# Side-chain swaps in an antibody Fv designed against ThiS

The target is the thiamine biosynthesis protein ThiS from Alcaligenaceae.

Target sequence: MSTLHISVNGTEHNIASGTTLAQLIAHLQSTAGQADDPAAVATAVNEVFIPRPKRGDTVLSEGDQVFTFSPITGG

Starting Fv, numbered sequentially along each chain: VH: QVQLVQSGAEVKKPGASVKVSCKASGYTFTDYWTHWVRQAPGQGLEWMGYIDPENGYTKYNEKFKGKATMTSDTSASTAYMELSSLRSDDTAVYYCARYPDGDGPTLGYWGQGTTVTVSS VL: DIVMTQSPSTLSASVGDRVTITCKASQSIDDLLAWYQQKPGKAPKLLISDADTLQSGVPSRFSGSGSGTEFTLTISSLQPDDFATYFCQQALMLSATFGQGTKLEIK

Structure prediction before any mutation:
Amino acid sequence: MSTLHISVNGTEHNIASGTTLAQLIAHLQSTAGQADDPAAVATAVNEVFIPRPKRGDTVLSEGDQVFTFSPITGG
Amino acid sequence: QVQLVQSGAEVKKPGASVKVSCKASGYTFTDYWTHWVRQAPGQGLEWMGYIDPENGYTKYNEKFKGKATMTSDTSASTAYMELSSLRSDDTAVYYCARYPDGDGPTLGYWGQGTTVTVSS
Amino acid sequence: DIVMTQSPSTLSASVGDRVTITCKASQSIDDLLAWYQQKPGKAPKLLISDADTLQSGVPSRFSGSGSGTEFTLTISSLQPDDFATYFCQQALMLSATFGQGTKLEIK
Repeated sequence: MSTLHISVNGTEHNIASGTTLAQLIAHLQSTAGQADDPAAVATAVNEVFIPRPKRGDTVLSEGDQVFTFSPITGG
Repeated sequence: QVQLVQSGAEVKKPGASVKVSCKASGYTFTDYWTHWVRQAPGQGLEWMGYIDPENGYTKYNEKFKGKATMTSDTSASTAYMELSSLRSDDTAVYYCARYPDGDGPTLGYWGQGTTVTVSS
Repeated sequence: DIVMTQSPSTLSASVGDRVTITCKASQSIDDLLAWYQQKPGKAPKLLISDADTLQSGVPSRFSGSGSGTEFTLTISSLQPDDFATYFCQQALMLSATFGQGTKLEIK
């Protein structure tokens, strides 16, 4: 199985090749024991903002820098 | 309610430095990035950079690398921006700002601005 | 970097006028564009996000349109409170960029 090495908020993660941003967000929320609420998080990949409807079409690549924002849950 | 309250006006001589503060309240400071925006007299808005207070990650507009240093103190819910080696063309109002709740990196909340005047 | 070019730089108009301000991006930003209003001595105020979404409390005479590289802000019937400087901002990159501004002055 091919794996990708990406960062999420500066922390290295290893994920399967072909993983989308939508799948990554769902995985991170599940691992953290959080509700599956994609609206609770805003996201960017390599400094480009990725709107929620486009997350499913955003396939991650080796070395991608993912940032997640929690503005909805924080406020 | 979300508030960003900035430190007061500063008058400096060329070559000095200044540190502007931005105290956040009404939200969890570490959940939102803090942006800094400059406006010289009679001029437009220039994005200077942002800091993620959760981990200290910063991104600077290339124009301000070496001029601006952004930090934060999470225990005080305060972001800082230090300007070094001040010149007269650093005279401007400096704003901190935060994006609103929701999708999109727009700036919905702004500090009142800090006027920095550099004169000989 | 994405360059935002705003026009006109200054616009003189009378109360009741319909005014239009234009913003052009150097590359496609989809609908990820914001408009701000700024009055002298005050911080900018976010008016519109995502090209056409009015923020809470913004009067309905303000509207935005456009996608890709060309965007407009329209005030359908200018009121005295609307004389200000207006800025556009691309919201695609986290390294935000603003247009140079349009000063809307009373004729």

All structures and binding changes described here are computed, and none has been checked by experiment.

## 1. Heavy G to L at position 104

Heavy G104, in CDR-H3, only grazes target F49. Swapping it for L is expected to lower affinity for the target. The candidate cannot be placed reliably, and the starting design remains the parent. The loop may need the flexibility or small size of glycine.

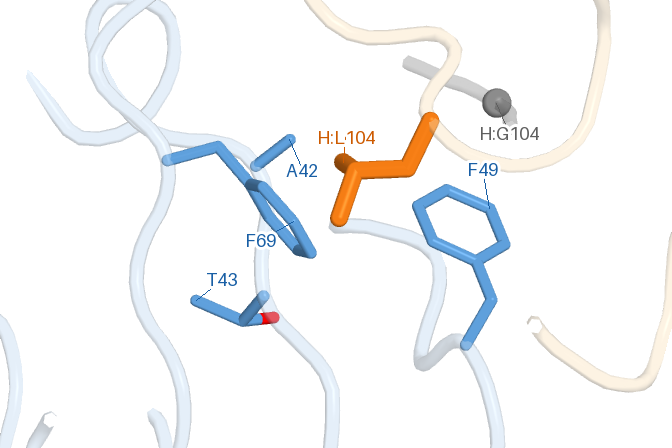
Heavy G (gray) to L (orange) at position 104, overlaid on the parent's pose, with target A42, T43, F49 and F69 in blue. These views use one predicted model apiece and draw its polar contacts as dashes; only those that persist from model to model count as bonds in the text.

## 2. Heavy Y to M at position 50

Heavy Y50, in CDR-H2, forms a hydrogen bond with target E47. Putting M here should make binding weaker. No dependable pose emerges, and the parent stays. Methionine has no hydroxyl to offer the glutamate, so loss of that bond is a plausible cause.

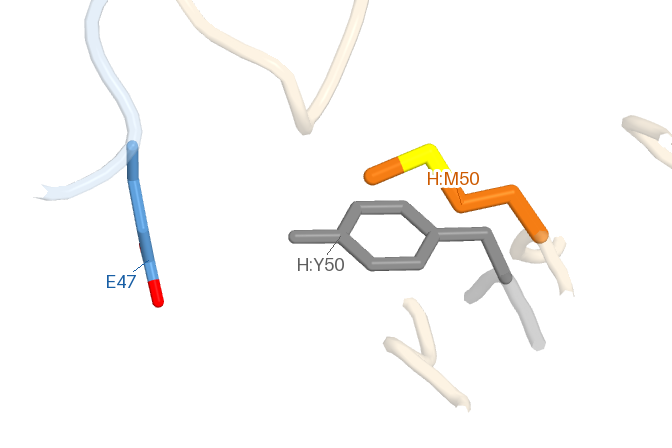
Heavy Y to M at position 50, with target E47.

## 3. Light L to N at position 94

Light L94, in CDR-L3, rests against target A44, E47 and F69, and its backbone hydrogen-bonds to that of E47. With N in its place, predicted binding goes down sharply. The binding mode becomes uncertain, and the swap is dropped. A polar amide is probably a poor partner for the nonpolar strand residues A44 and F69.

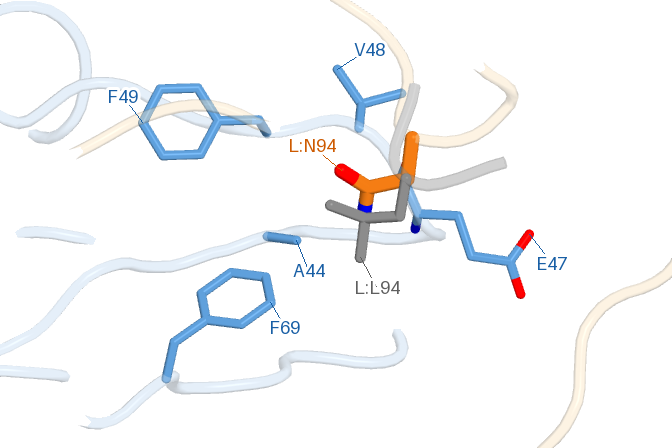
Light L to N at position 94, with target A44, E47, V48, F49 and F69.

## 4. Heavy Y to H at position 32

Heavy Y32, in CDR-H1, makes marginal contact with target S70. If H is introduced, the computed verdict for binding is improvement, and this candidate becomes the parent. Heavy H32 holds no persistent contact with the target, so direct interactions do not explain the gain.

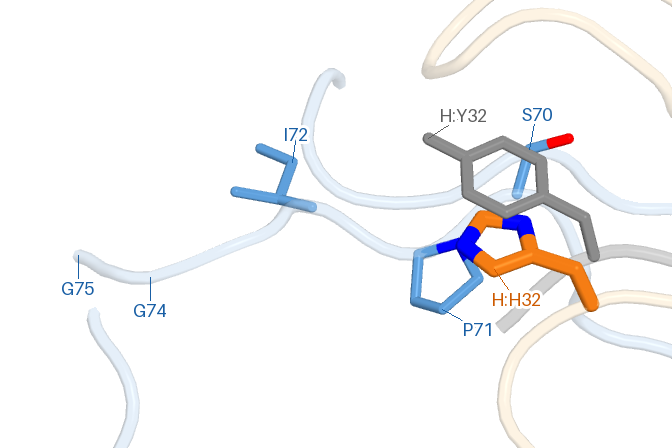
Heavy Y to H at position 32, with target S70, P71, I72, G74 and G75.

## 5. Light L to H at position 32

Light L32, in CDR-L1, lies against target F49 and P51. In the presence of H, modelled binding appears greatly diminished, and the parent is retained. The histidine still meets F49 but no longer packs against P51. Poorer coverage of this nonpolar loop patch may contribute to the loss in this parent.

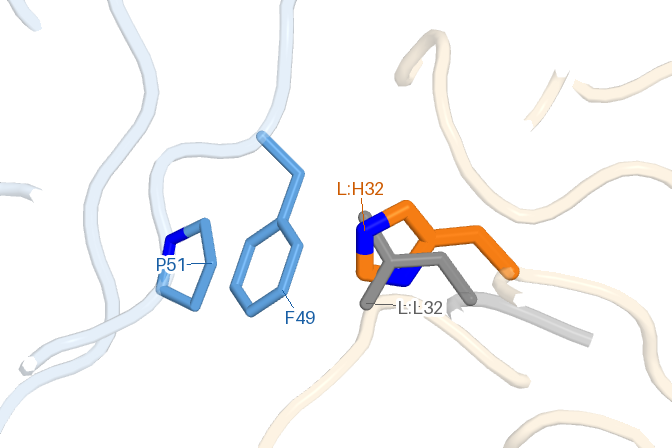
Light L to H at position 32, with target F49 and P51.

## 6. Heavy Y to P at position 99

Heavy Y99, in CDR-H3, leans on target F69. According to the prediction, a swap to P likely diminishes binding by a wide margin. The candidate has no trustworthy pose and is set aside. Proline removes the whole phenolic side chain and constrains the backbone, and either effect could be responsible.

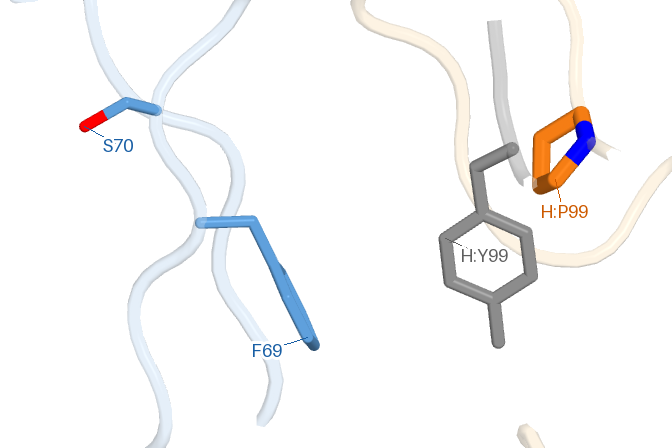
Heavy Y to P at position 99, with target F69 and S70.

## 7. Heavy Y to W at position 99

Here W replaces heavy Y99, the ring that abuts target F69. This swap is expected to lower affinity substantially, so the parent stands. W99 still contacts F69, while heavy Y57 gains a hydrogen bond to target E47 and heavy P100 gains packing against F69. These added contacts do not account for the loss, which may reflect the bulk of the indole or the missing hydroxyl.

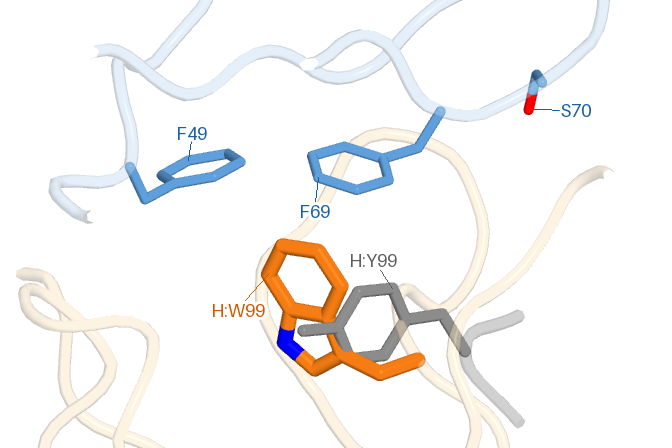
Heavy Y to W at position 99, with target F49, F69 and S70.

## 8. Light L to W at position 32

Light L32 covers target F49 and P51 in the parent. Placing W here should make binding much weaker. The complex is not modelled with confidence, and the swap is discarded. The large, rigid indole may not fit where leucine meets this target loop.

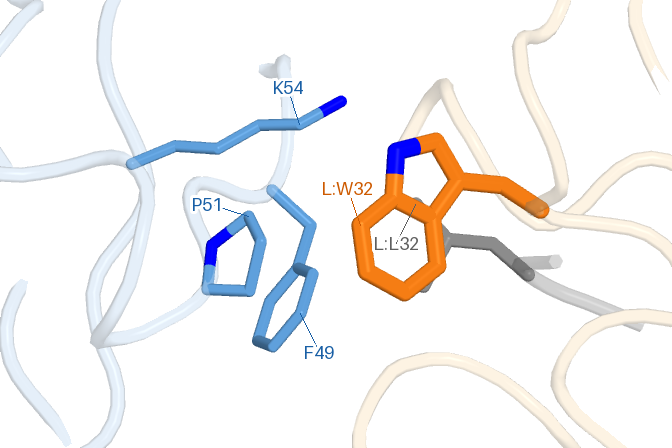
Light L to W at position 32, with target F49, P51 and K54.

## 9. Heavy D to S at position 101

Heavy D101, in CDR-H3, just brushes target S70. With S at this position, predicted binding stays about where it was, and the parent keeps D101. The serine has no lasting target contact, and the result suggests that the negative charge here contributes little.

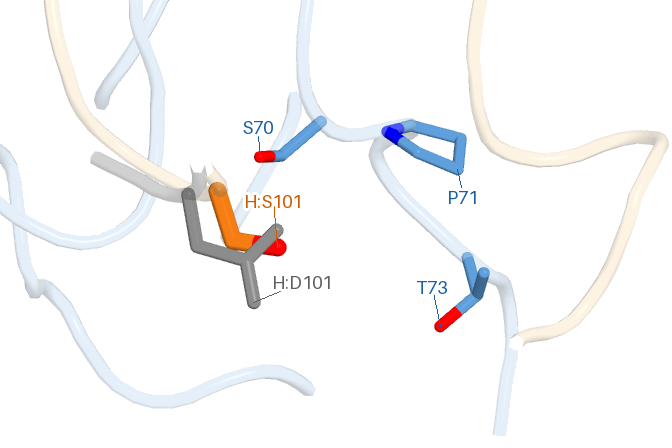
Heavy D to S at position 101, with target S70, P71 and T73.

## 10. Heavy Y to F at position 99

Swapping heavy Y99 for F removes only the hydroxyl from the ring that meets target F69. If this change is introduced, the predicted verdict is severe impairment of binding, and the parent is unchanged. F99 still packs against F69, so the contacts leave the loss unexplained. The hydroxyl might help organize the antibody's own loops, although that is conjecture.

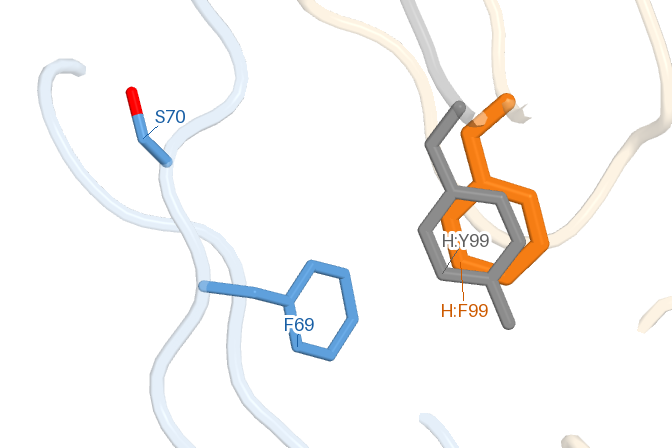
Heavy Y to F at position 99, with target F69 and S70.

## 11. Light L to Y at position 94

Light L94 sits among target A44, E47 and F69, with a main-chain hydrogen bond to E47. In the presence of Y, computed binding appears strongly diminished. No reliable pose is found, and L94 is kept. Together with the asparagine result, this suggests a site that suits a nonpolar side chain of moderate size.

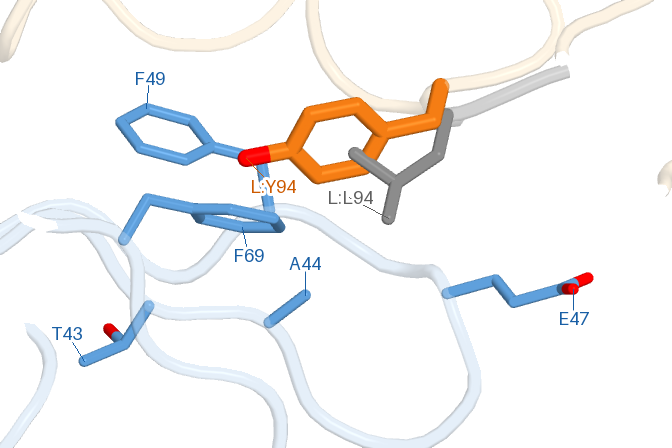
Light L to Y at position 94, with target T43, A44, E47, F49 and F69.

## 12. Heavy E to K at position 54

Heavy E54, in CDR-H2, has no stable contact with the target, and a swap to K reverses its charge. From what the model says, this likely enhances binding. The candidate becomes the parent, carrying both heavy H32 and heavy K54. The lysine only skims target T73, which is too little to explain the gain. A more favorable long-range electrostatic match is one possibility.

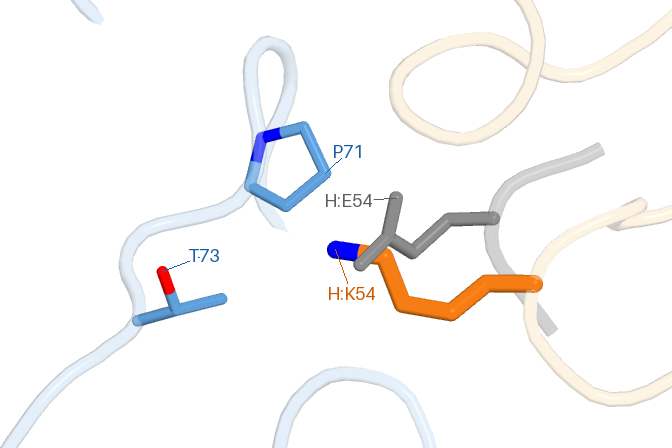
Heavy E to K at position 54, with target P71 and T73.

## 13. Light L to H at position 32

Light L32, still against target F49 and P51, is swapped for H in the parent that now carries heavy K54. The swap is expected to leave affinity roughly intact, and it is not carried forward.

This time light H32 contacts both F49 and P51. Elsewhere, heavy H32 gains packing against target S70 and P71, and heavy G102 gains a backbone hydrogen bond with S70. The retained P51 contact and these additions may explain the contrast with candidate 5, suggesting that a swap's effect can depend on the rest of the design.

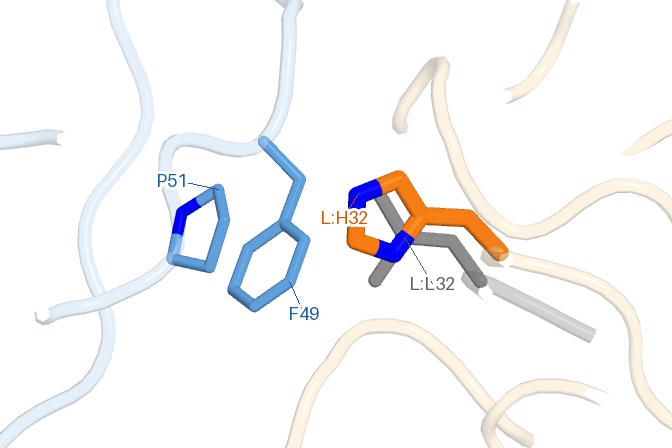
Light L to H at position 32, with target F49 and P51.

## 14. Heavy W to F at position 33

Heavy W33, in CDR-H1, spans the target strand residues F67 and F69. Putting F here should make binding weaker, so the parent keeps W33. The phenylalanine reaches both partners, but its smaller ring probably buries less of this aromatic surface.

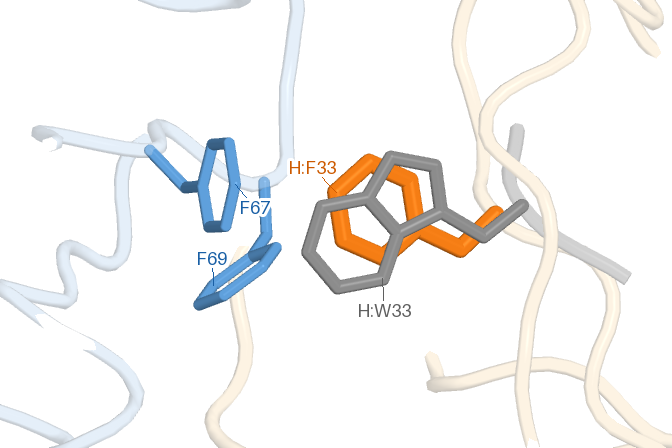
Heavy W to F at position 33, with target F67 and F69.

## 15. Light M to R at position 93

Light M93, in CDR-L3, rests on target V48. With R in its place, predicted binding essentially stays put, and the parent is kept. The arginine makes only glancing contact with target N46, E47 and V48. Close packing by this side chain therefore seems dispensable.

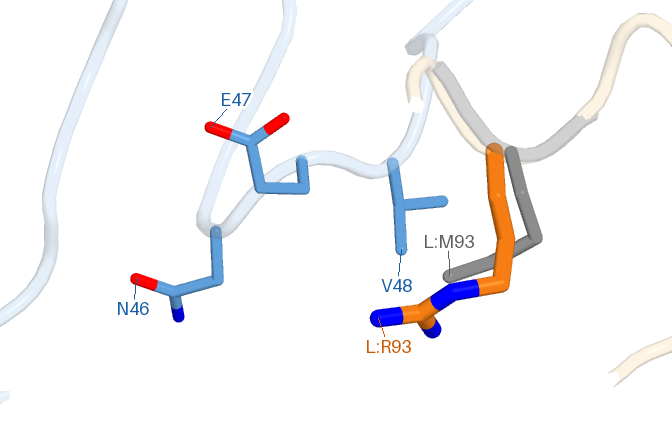
Light M to R at position 93, with target N46, E47 and V48.

## 16. Heavy Y to F at position 99

Heavy Y99, which contacts target F69, is swapped for F, now alongside heavy K54. If F is introduced here, the computed verdict is again a large impairment of binding, and the swap is rejected. Packing against F69 persists. The same result in two parents points to a role for the hydroxyl, though the target contacts do not reveal one.

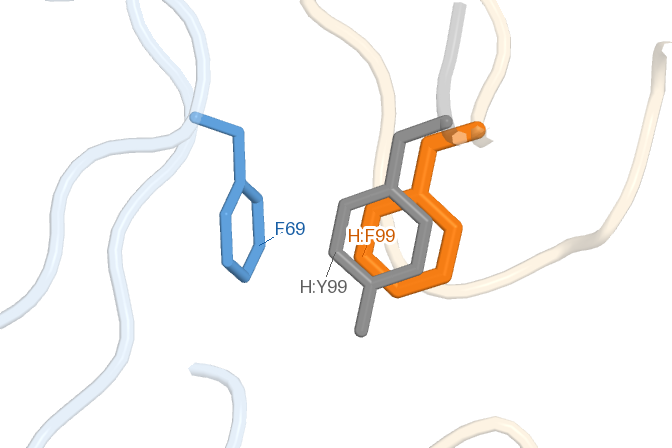
Heavy Y to F at position 99, with target F69.

## The best design

The best design is candidate 12, which combines heavy Y to H at position 32 with heavy E to K at position 54.

Final Fv: VH: QVQLVQSGAEVKKPGASVKVSCKASGYTFTDHWTHWVRQAPGQGLEWMGYIDPKNGYTKYNEKFKGKATMTSDTSASTAYMELSSLRSDDTAVYYCARYPDGDGPTLGYWGQGTTVTVSS VL: DIVMTQSPSTLSASVGDRVTITCKASQSIDDLLAWYQQKPGKAPKLLISDADTLQSGVPSRFSGSGSGTEFTLTISSLQPDDFATYFCQQALMLSATFGQGTKLEIK

It is predicted to bind far better than the starting design, and its interface is modelled with moderate confidence. Neither new side chain grips the target, but other contacts shift. Heavy D103 exchanges a salt bridge with target R52 for a backbone hydrogen bond with F69. Heavy K59 now lies against target E47, and heavy N55 no longer bonds to target N9.

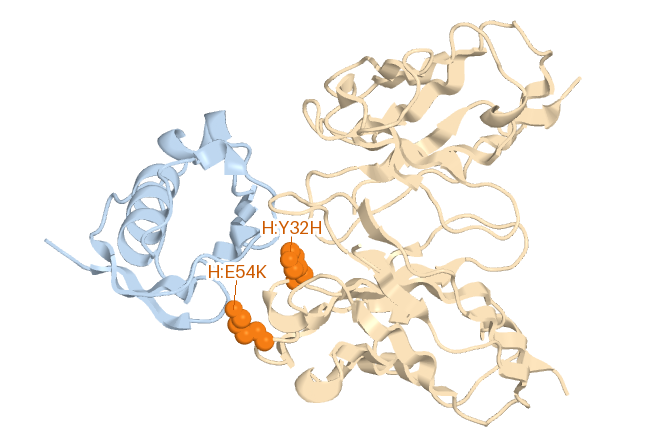
The final complex, with the target in pale blue, the Fv in pale orange and the swapped side chains, heavy H32 and K54, as orange spheres.

## What ThiS wants from a binder

The predictions favor closely fitted side chains over target F49, F67 and F69. Heavy 33 prefers the broad ring of W across F67 and F69, and heavy 99 prefers Y beside F69, even over other aromatics. Light 94 favors L against target A44 and F69. Light 32 favors L over target F49 and P51, with H tolerated in only one parent.

Polar contacts surround this core. Heavy Y50 bonds to target E47 and is favored over M. The salt bridge from light D30 to target K54 and the backbone bonds from light L92 and L94 to target F49 and E47 appear in both the starting and final designs, although no swap isolates their value.

The predicted gains lie at the rim, with H at heavy 32 and K at heavy 54, while heavy 101 tolerates S and light 93 tolerates R. The predictions argue against extra bulk at heavy 104 or light 32, against N or Y at light 94, and against P, W or F at heavy 99.